# Fitting a nanobody to a Paenibacillus DUF952 protein

This site on a DUF952 domain-containing protein from Paenibacillus mixes greasy leucines and aromatic rings with acidic and basic groups. A nanobody must cover the former while finding partners for the latter.

Target: MTIFHFVGQREWDKARGSKCYEPDSLKSEGFIHCCTRIQISGLARRLCEDQPNILLLEMDEALVKKRVIHEDLYGNNQLFPHIYGELNLDAVIGVYTVESAEGDQVTLTPCIDLL

Starting nanobody: QVQLQESGGGLVQAGGSLRLSCAASERLSSFAAMGWFRQGPGKEREFAAAIYIGSGRAYYADSVKGRFTISRDNDKNTVYLQMNSLKPDDTAVYYCAADRFMAVGSIADENQYDYWGQGTQVTVSS

Predicted structure:
């Protein structure tokens, strides 16, 4: 099962020099915000309006060492995957540049050199 | 157009308590999260507390944990910040913020929030 995470390019560049990825949400909330494949387009639309240089991490949930909980914290009747702890980098099986997002469609370009 | 109105600020002595209120112009259930950020004299605005409206789960900055409590009243379209054991370092303008979608980033990141109140001054004297 694959799950996905949006991250800025600067933050990902910093994480690749480390053993694991620890975004700010770990400190504030104790988990990493993720999404499923069908949830990508809705989140990408919002992020592309506000930020340049957004990457999408593709992870194999079976390779994630910390607990993954699919839960509805936001009250919108959707279950979002959350990783309760730091992300081991060997769980990342793909990295994509988010080029554009309109309606239900998102354009992703693989970034093999950022694995 | 969403409006957030803070109230309850004022002058209080160290060790005292205040309760801030943030009234929203629409139902709280239209937001994924609401929170409080604060800006002290000469400082950057920083996270204090936030709550996911649907679940009621609350999160706090380390500097206020155990002293501040965020809560919501859906019937009154209002979020509260109960501030106990106040210190002079808590002196700040406190801003209410809300966001409709919080599935990315961090609830503590002010850039995630689209809607902001005008702020209410809290001054804690020694």
């Amino acid at each position: 099962m694959t799950i996905f995470h949006f991250v800025g390019q600067r933050e990902w560049d910093k994480a690749r020099g480390s053993k694991c990825y620890e975004p700010d949400s770990l400190k504030s909330e104790g988990f990493i915000h993720c999404c499923t494949r069908i949830q990508i387009s809705g989140l990408a639309r919002r992020l592309c309006e506000d930020q340049p240089n957004i990457l999408l991490l593709e992870m194999d949930e079976a390779l994630v060492k910390k607990r993954v909980i699919h839960e509805d914290l936001y009250g919108n009747n959707q279950l979002f995957p959350h990783i309760y702890g730091e992300l081991n980098l060997d769980a990342v099986i793909g990295v994509y540049t988010v080029e554009s997002a309109e309606g239900d469609q998102v354009t992703l370009t693989p970034c093999i050199d950022l694995l | 157009q969403v409006q957030l109105q803070e109230s309850g600020g004022g002058l209080v002595q160290a060790g005292g308590s205040l309760r801030l209120s943030c009234a929203a112009s629409e139902r709280l259930s239209s937001f994924a999260a609401m929170g409080w950020f604060r800006q002290g004299p000469g400082k950057e605005r920083e996270f204090a507390a936030a709550i996911y409206i649907g679940s009621g789960r609350a999160y706090y900055a380390d500097s206020v944990k155990g002293r501040f409590t965020i809560s919501r009243d859906n019937d009154k379209n209002t979020v509260y910040l109960q501030m106990n054991s106040l210190k002079p370092d808590d002196t700040a303008v406190y801003y209410c913020a809300a966001d409709r979608f919080m599935a990315v980033g961090s609830i503590a990141d002010e850039n995630q929030y689209d809607y902001w109140g005008q702020g209410t001054q809290v001054t804690v004297s020694s």

Numbering runs sequentially along each chain, without an antibody scheme. All structures and binding effects here are computed, and none has been tested experimentally. Each trial edits the baseline, the best nanobody so far.

## Trial 1

What do R57H and Y59R do in CDR2?

Prediction: Binding becomes far less likely. Baseline R57 pairs with the target's E71, hydrogen-bonds to Y84 and rests on L73, while Y59 lies against target E29. The variant cannot be placed reliably. Histidine, shorter and mostly neutral, may be a poor substitute in that salt bridge.

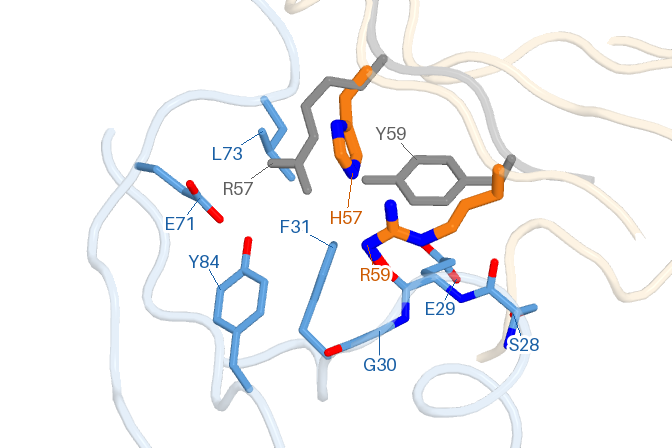
R57H and Y59R near target E29, E71 and Y84, with old side chains gray, new ones orange and target residues blue. In every panel, a dashed line is a polar contact in that particular model; some don't hold up in repeat predictions, and the text doesn't count them.

## Trial 2

How do M102I and V104Y fare in CDR3?

Prediction: Expected binding is about the same, so neither is kept. The larger Y104 contacts target R46 and L47, where valine met L43 and L47. Nanobody positions 102 and 103 lose their backbone hydrogen bonds to target H33. Gains and losses may cancel.

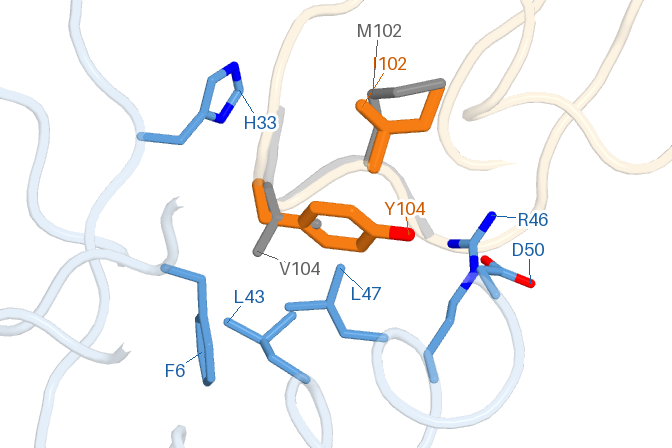
M102I and V104Y beside target H33, L43, R46 and L47.

## Trial 3

What follows from F101I and S106R in CDR3?

Prediction: A much weaker binder is expected. F101 normally covers target L43 and R46, and S106 nestles by D24 and S25, hydrogen-bonding to S28. Arginine may be too long for that spot, but the variant's placement is uncertain.

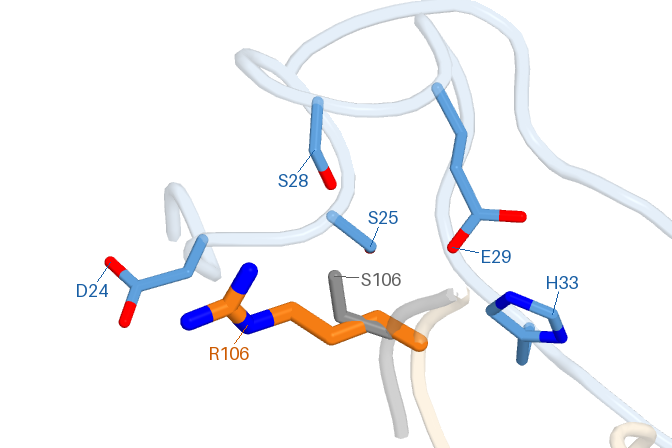
S106R near target D24, S25 and S28.

## Trial 4

What about V104Y with S106N?

Prediction: The model finds binding more likely, and both edits enter the baseline. Y104 keeps valine's contacts with target L43 and L47, plausibly covering more greasy surface. N106 preserves the S28 hydrogen bond and S25 contact. Neither edit is tested alone, so the credit is shared.

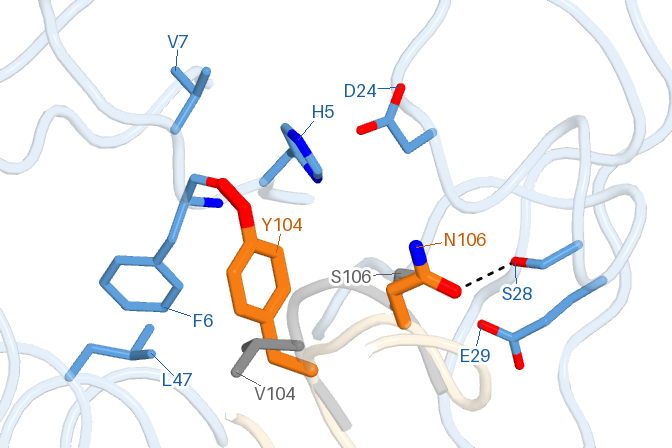
V104Y and S106N with target F6, S28 and L47.

## Trial 5

How does the design respond to Y59E and Y104N?

Prediction: Its modeled chance of binding falls sharply. No dependable pose emerges. Glutamate would put negative charge beside target E29, and the small, polar asparagine would cover L43 and L47 poorly. Either could be responsible.

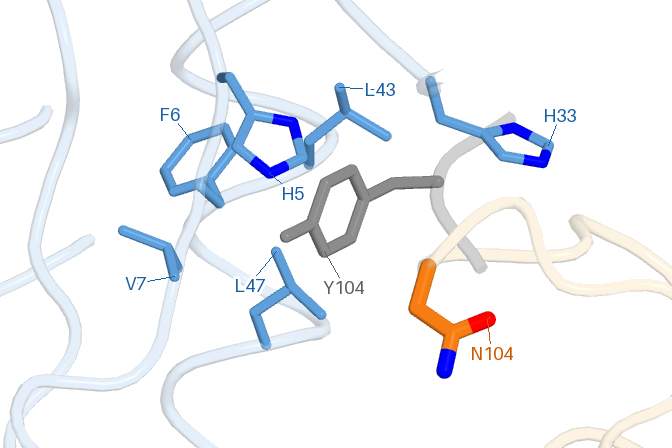
Y104N overlaid on the baseline pose, near target L43 and L47.

## Trial 6

What happens with F31D in CDR1 and N106T in CDR3?

Prediction: This should be a far weaker binder, by the model. The nanobody's F31 only grazes target Y74, whereas D31 hydrogen-bonds to N76. However, T106 loses the bond to target S28, and nanobody S55 shifts from L73 to Y74. The new bonds apparently fail to compensate.

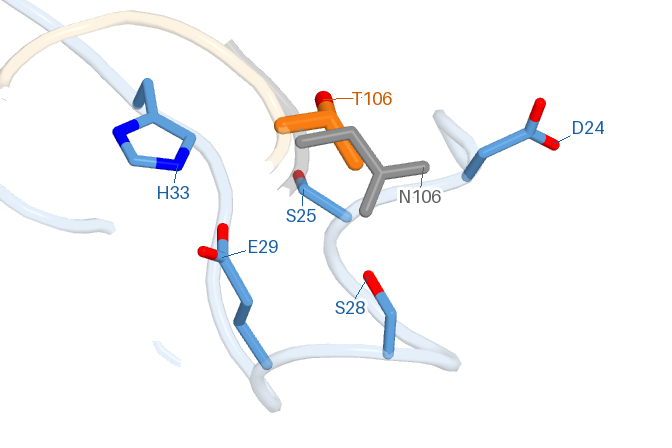
N106T beside target S25 and S28.

## Trial 7

What comes of A32Y in CDR1 and Y59V in CDR2?

Prediction: The variant is much less likely to bind, and the model cannot settle its position. A32 already touches target Y74, so a ring may crowd it. Valine also removes the ring that lies against target E29.

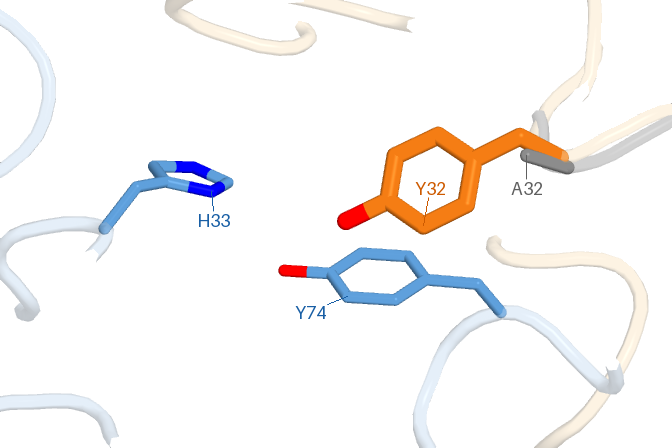
A32Y overlaid on the baseline pose, near target H33 and Y74.

## Trial 8

Where do R57K in CDR2 and A103I in CDR3 lead?

Prediction: Expected binding drops steeply, with no trustworthy pose. Lysine retains the charge but may not bridge target E71 and Y84 as arginine does. A103 sits against target Y74 and F80, its backbone bonded to H33, and branched isoleucine may not fit.

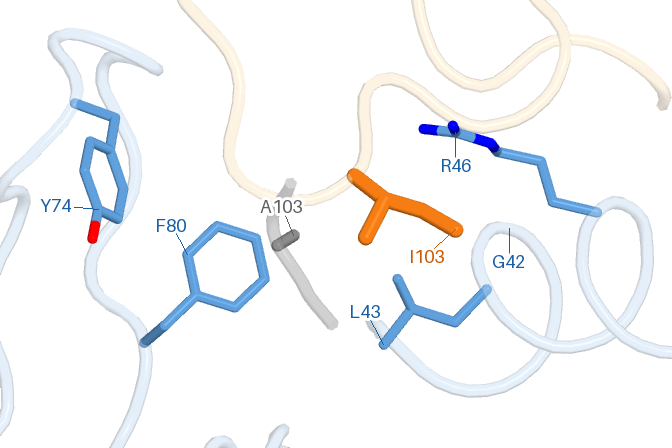
A103I near target L43, Y74 and F80.

## Trial 9

What is the effect of G54V in CDR2 and A108L in CDR3?

Prediction: The model makes binding far less likely. G54 skims target L73, Y74 and G75, and A108 skims S28. Added bulk might clash or distort the loops, though the complex is too uncertain to show this.

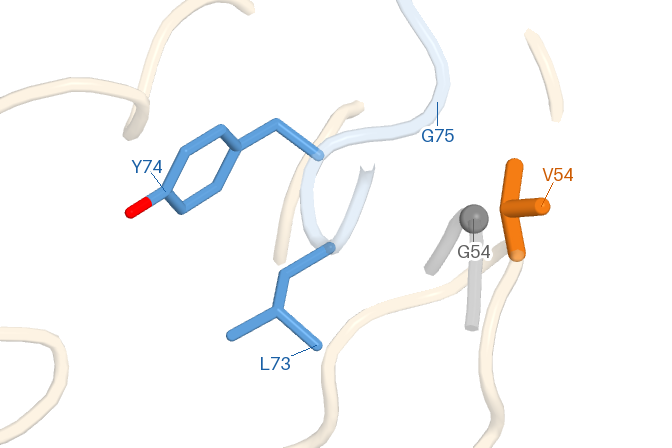
G54V beside target L73, Y74 and G75.

## Trial 10

How do D99L and F101Y play out in CDR3?

Prediction: A weaker binder is expected. Leucine gives up D99's salt bridge with target R46 and finds no lasting partner. Y101 stays against R46 and adds a backbone hydrogen bond, but nanobody M102 loses its own to H33. The losses may outweigh the gain.

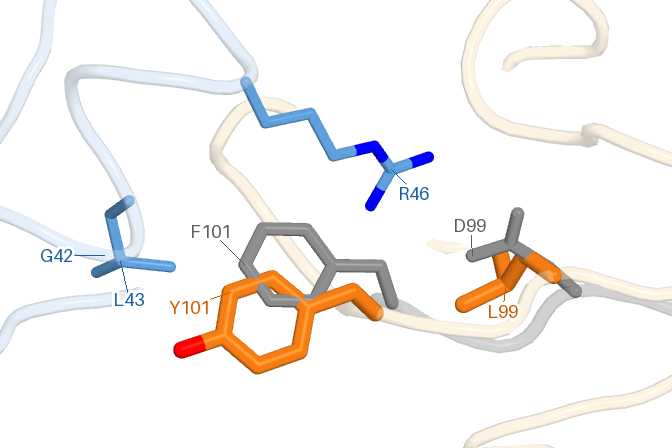
D99L and F101Y near target L43 and R46.

## Trial 11

What do G54R in CDR2 and D114G in CDR3 bring?

Prediction: Binding is far less likely, by the model, and the arrangement is unresolved. Glycine removes D114's salt bridge with target R46, while arginine adds bulk close to target L73 through G75. Both are plausible causes.

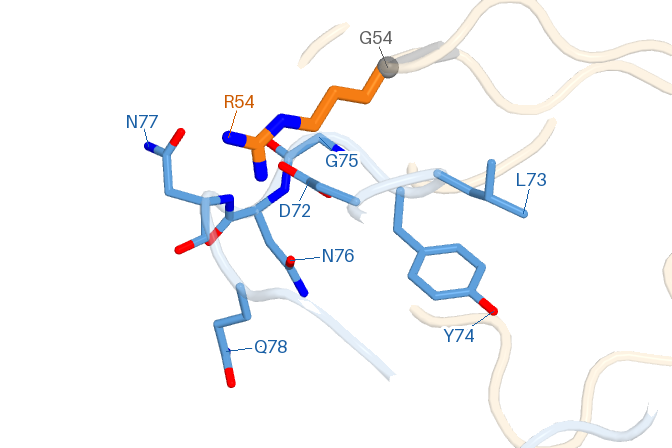
G54R overlaid on the baseline pose, near target L73, Y74 and G75.

## Trial 12

What results from Y52F in CDR2 and F101A in CDR3?

Prediction: The design is expected to bind much more weakly. F52 still meets target L73 and Y74 and adds F31, but lacks the hydroxyl that bonds to E29. A101 touches target R46 with far less surface, and nanobody M102 loses its H33 bond. Both the hydroxyl and the ring may matter.

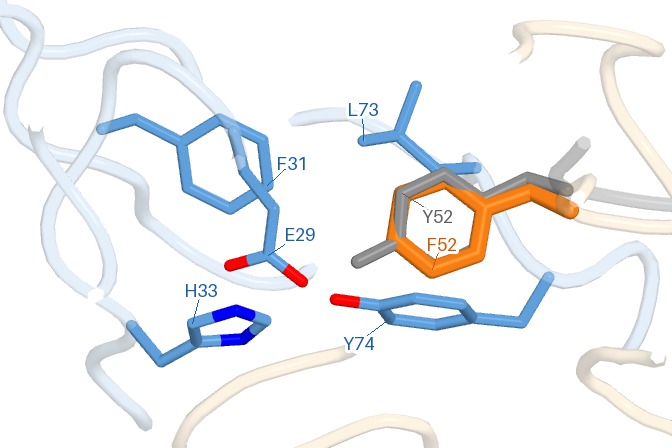
Y52F with target E29, L73 and Y74.

## Trial 13

How do A103G and Q112K affect CDR3?

Prediction: A stronger binder is expected, and both edits carry forward. G103 gives up alanine's firmer contacts with target H33, Y74 and F80; K112, like glutamine, just brushes R46. Nanobody M102 now meets L43 and switches its backbone bond from H33 to N76, while Y104 bonds to H33's backbone. D99 loses its R46 salt bridge. Glycine may let the loop reseat, though its effect is not isolated.

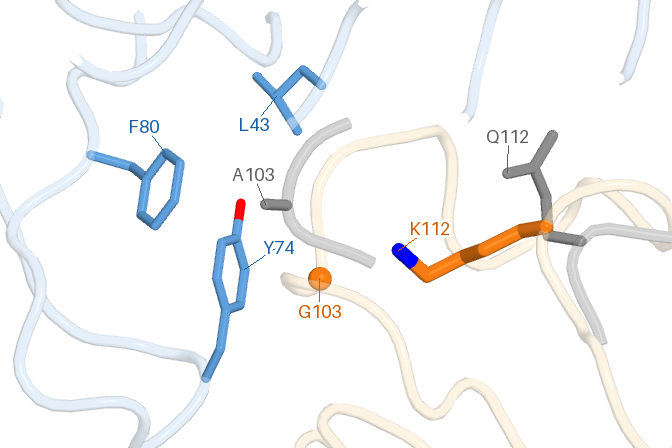
A103G and Q112K, with target L43, Y74 and F80.

## Trial 14

What happens when CDR2 takes Y52R and R57L?

Prediction: The modeled likelihood of binding plunges, and no convincing complex forms. Leucine cannot reproduce R57's polar links to target E71 and Y84. Arginine might pair with target E29, but sacrifices Y52's ring against L73 and Y74.

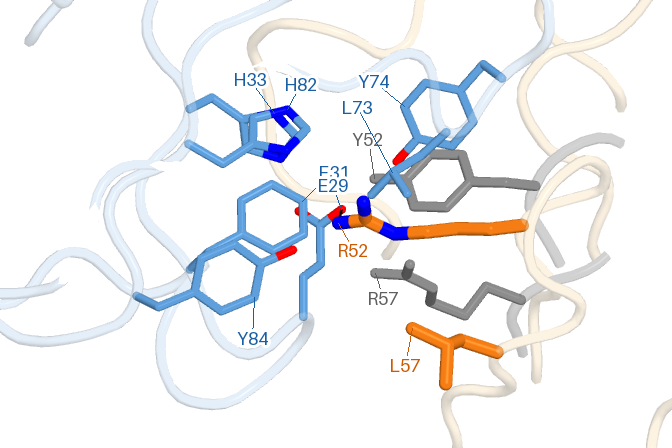
Y52R and R57L near target E29, L73, Y74 and Y84.

## Trial 15

What do Y59F in CDR2 and G103P in CDR3 change?

Prediction: Binding becomes less likely. F59 keeps contact with target E29 and adds F31. P103 only grazes H33, and nanobody M102 loses L43 and N76, although D99 regains R46. Rigid proline may undo the loop's new fit.

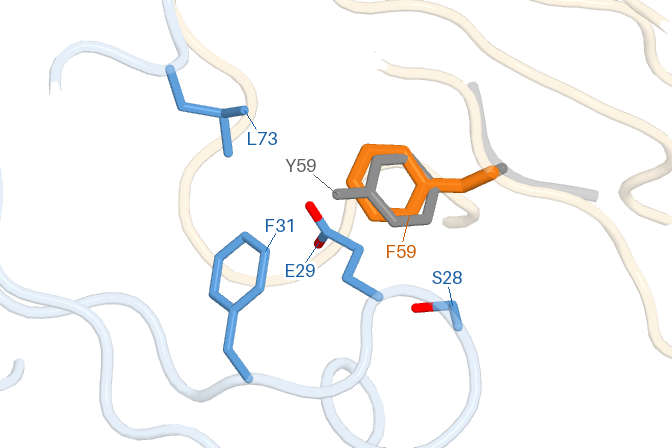
Y59F beside target E29 and F31.

## Trial 16

How do Y104R and D114S fare in CDR3?

Prediction: The result is a far weaker binder, by the model. Baseline Y104 nestles among target F6, H33, C34, L43 and L47, hydrogen-bonding to H5 and the backbones of F6 and H33. Arginine retains only L47, suggesting a poor match for this pocket. S114 reduces the R46 salt bridge to a hydrogen bond, and nanobody M102 again loses L43 and N76.

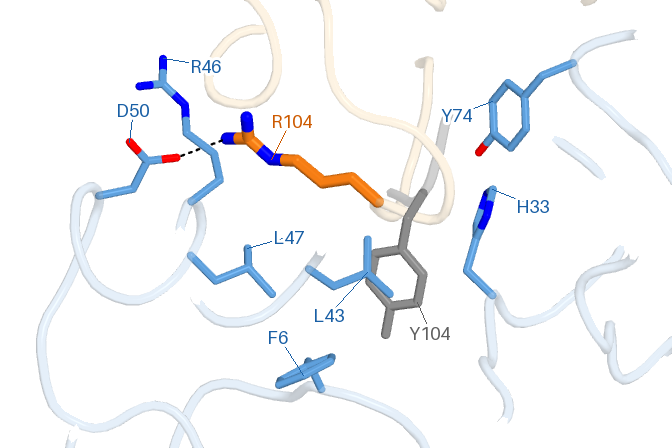
Y104R near target F6, H33, L43 and L47.

## What the target wants

The best design comes from trial 13 and carries A103G, V104Y, S106N and Q112K. Its interface is modeled with confidence, and it is expected to bind far better than the start.

Final nanobody: QVQLQESGGGLVQAGGSLRLSCAASERLSSFAAMGWFRQGPGKEREFAAAIYIGSGRAYYADSVKGRFTISRDNDKNTVYLQMNSLKPDDTAVYYCAADRFMGYGNIADENKYDYWGQGTQVTVSS

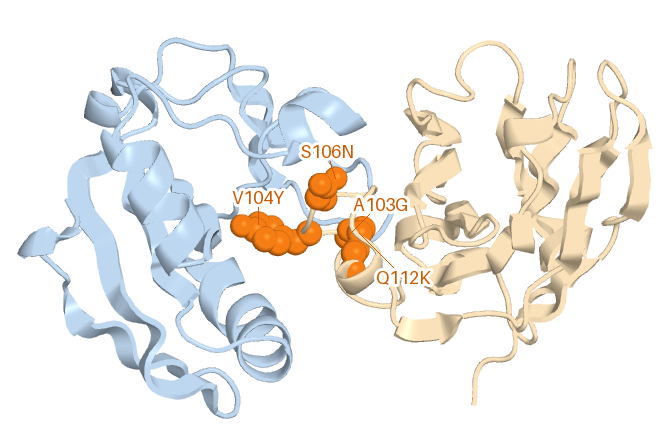
The final complex, with the target pale blue, the nanobody pale orange and changed side chains as orange spheres.

In CDR3, the predictions favor tyrosine at 104, offering a ring for the target's leucines and a hydroxyl for nearby polar groups. They favor glycine at 103, hydrophobic F101 and M102 against target L43, a compact hydrogen-bonding side chain at 106 for S28, and an acid at 114 for R46. The backbones of nanobody G105 and I107 bond to target H33 and E29.

In CDR2, they favor Y52 and Y59 against target E29, S55 bonding to L73's backbone, and arginine at 57 for E71 and Y84.

They disfavor bulk at nanobody positions 32, 54, 103 and 108, and loss of the rings at 52, 59, 101 and 104. Because every trial pairs edits, these position-level preferences remain inferences.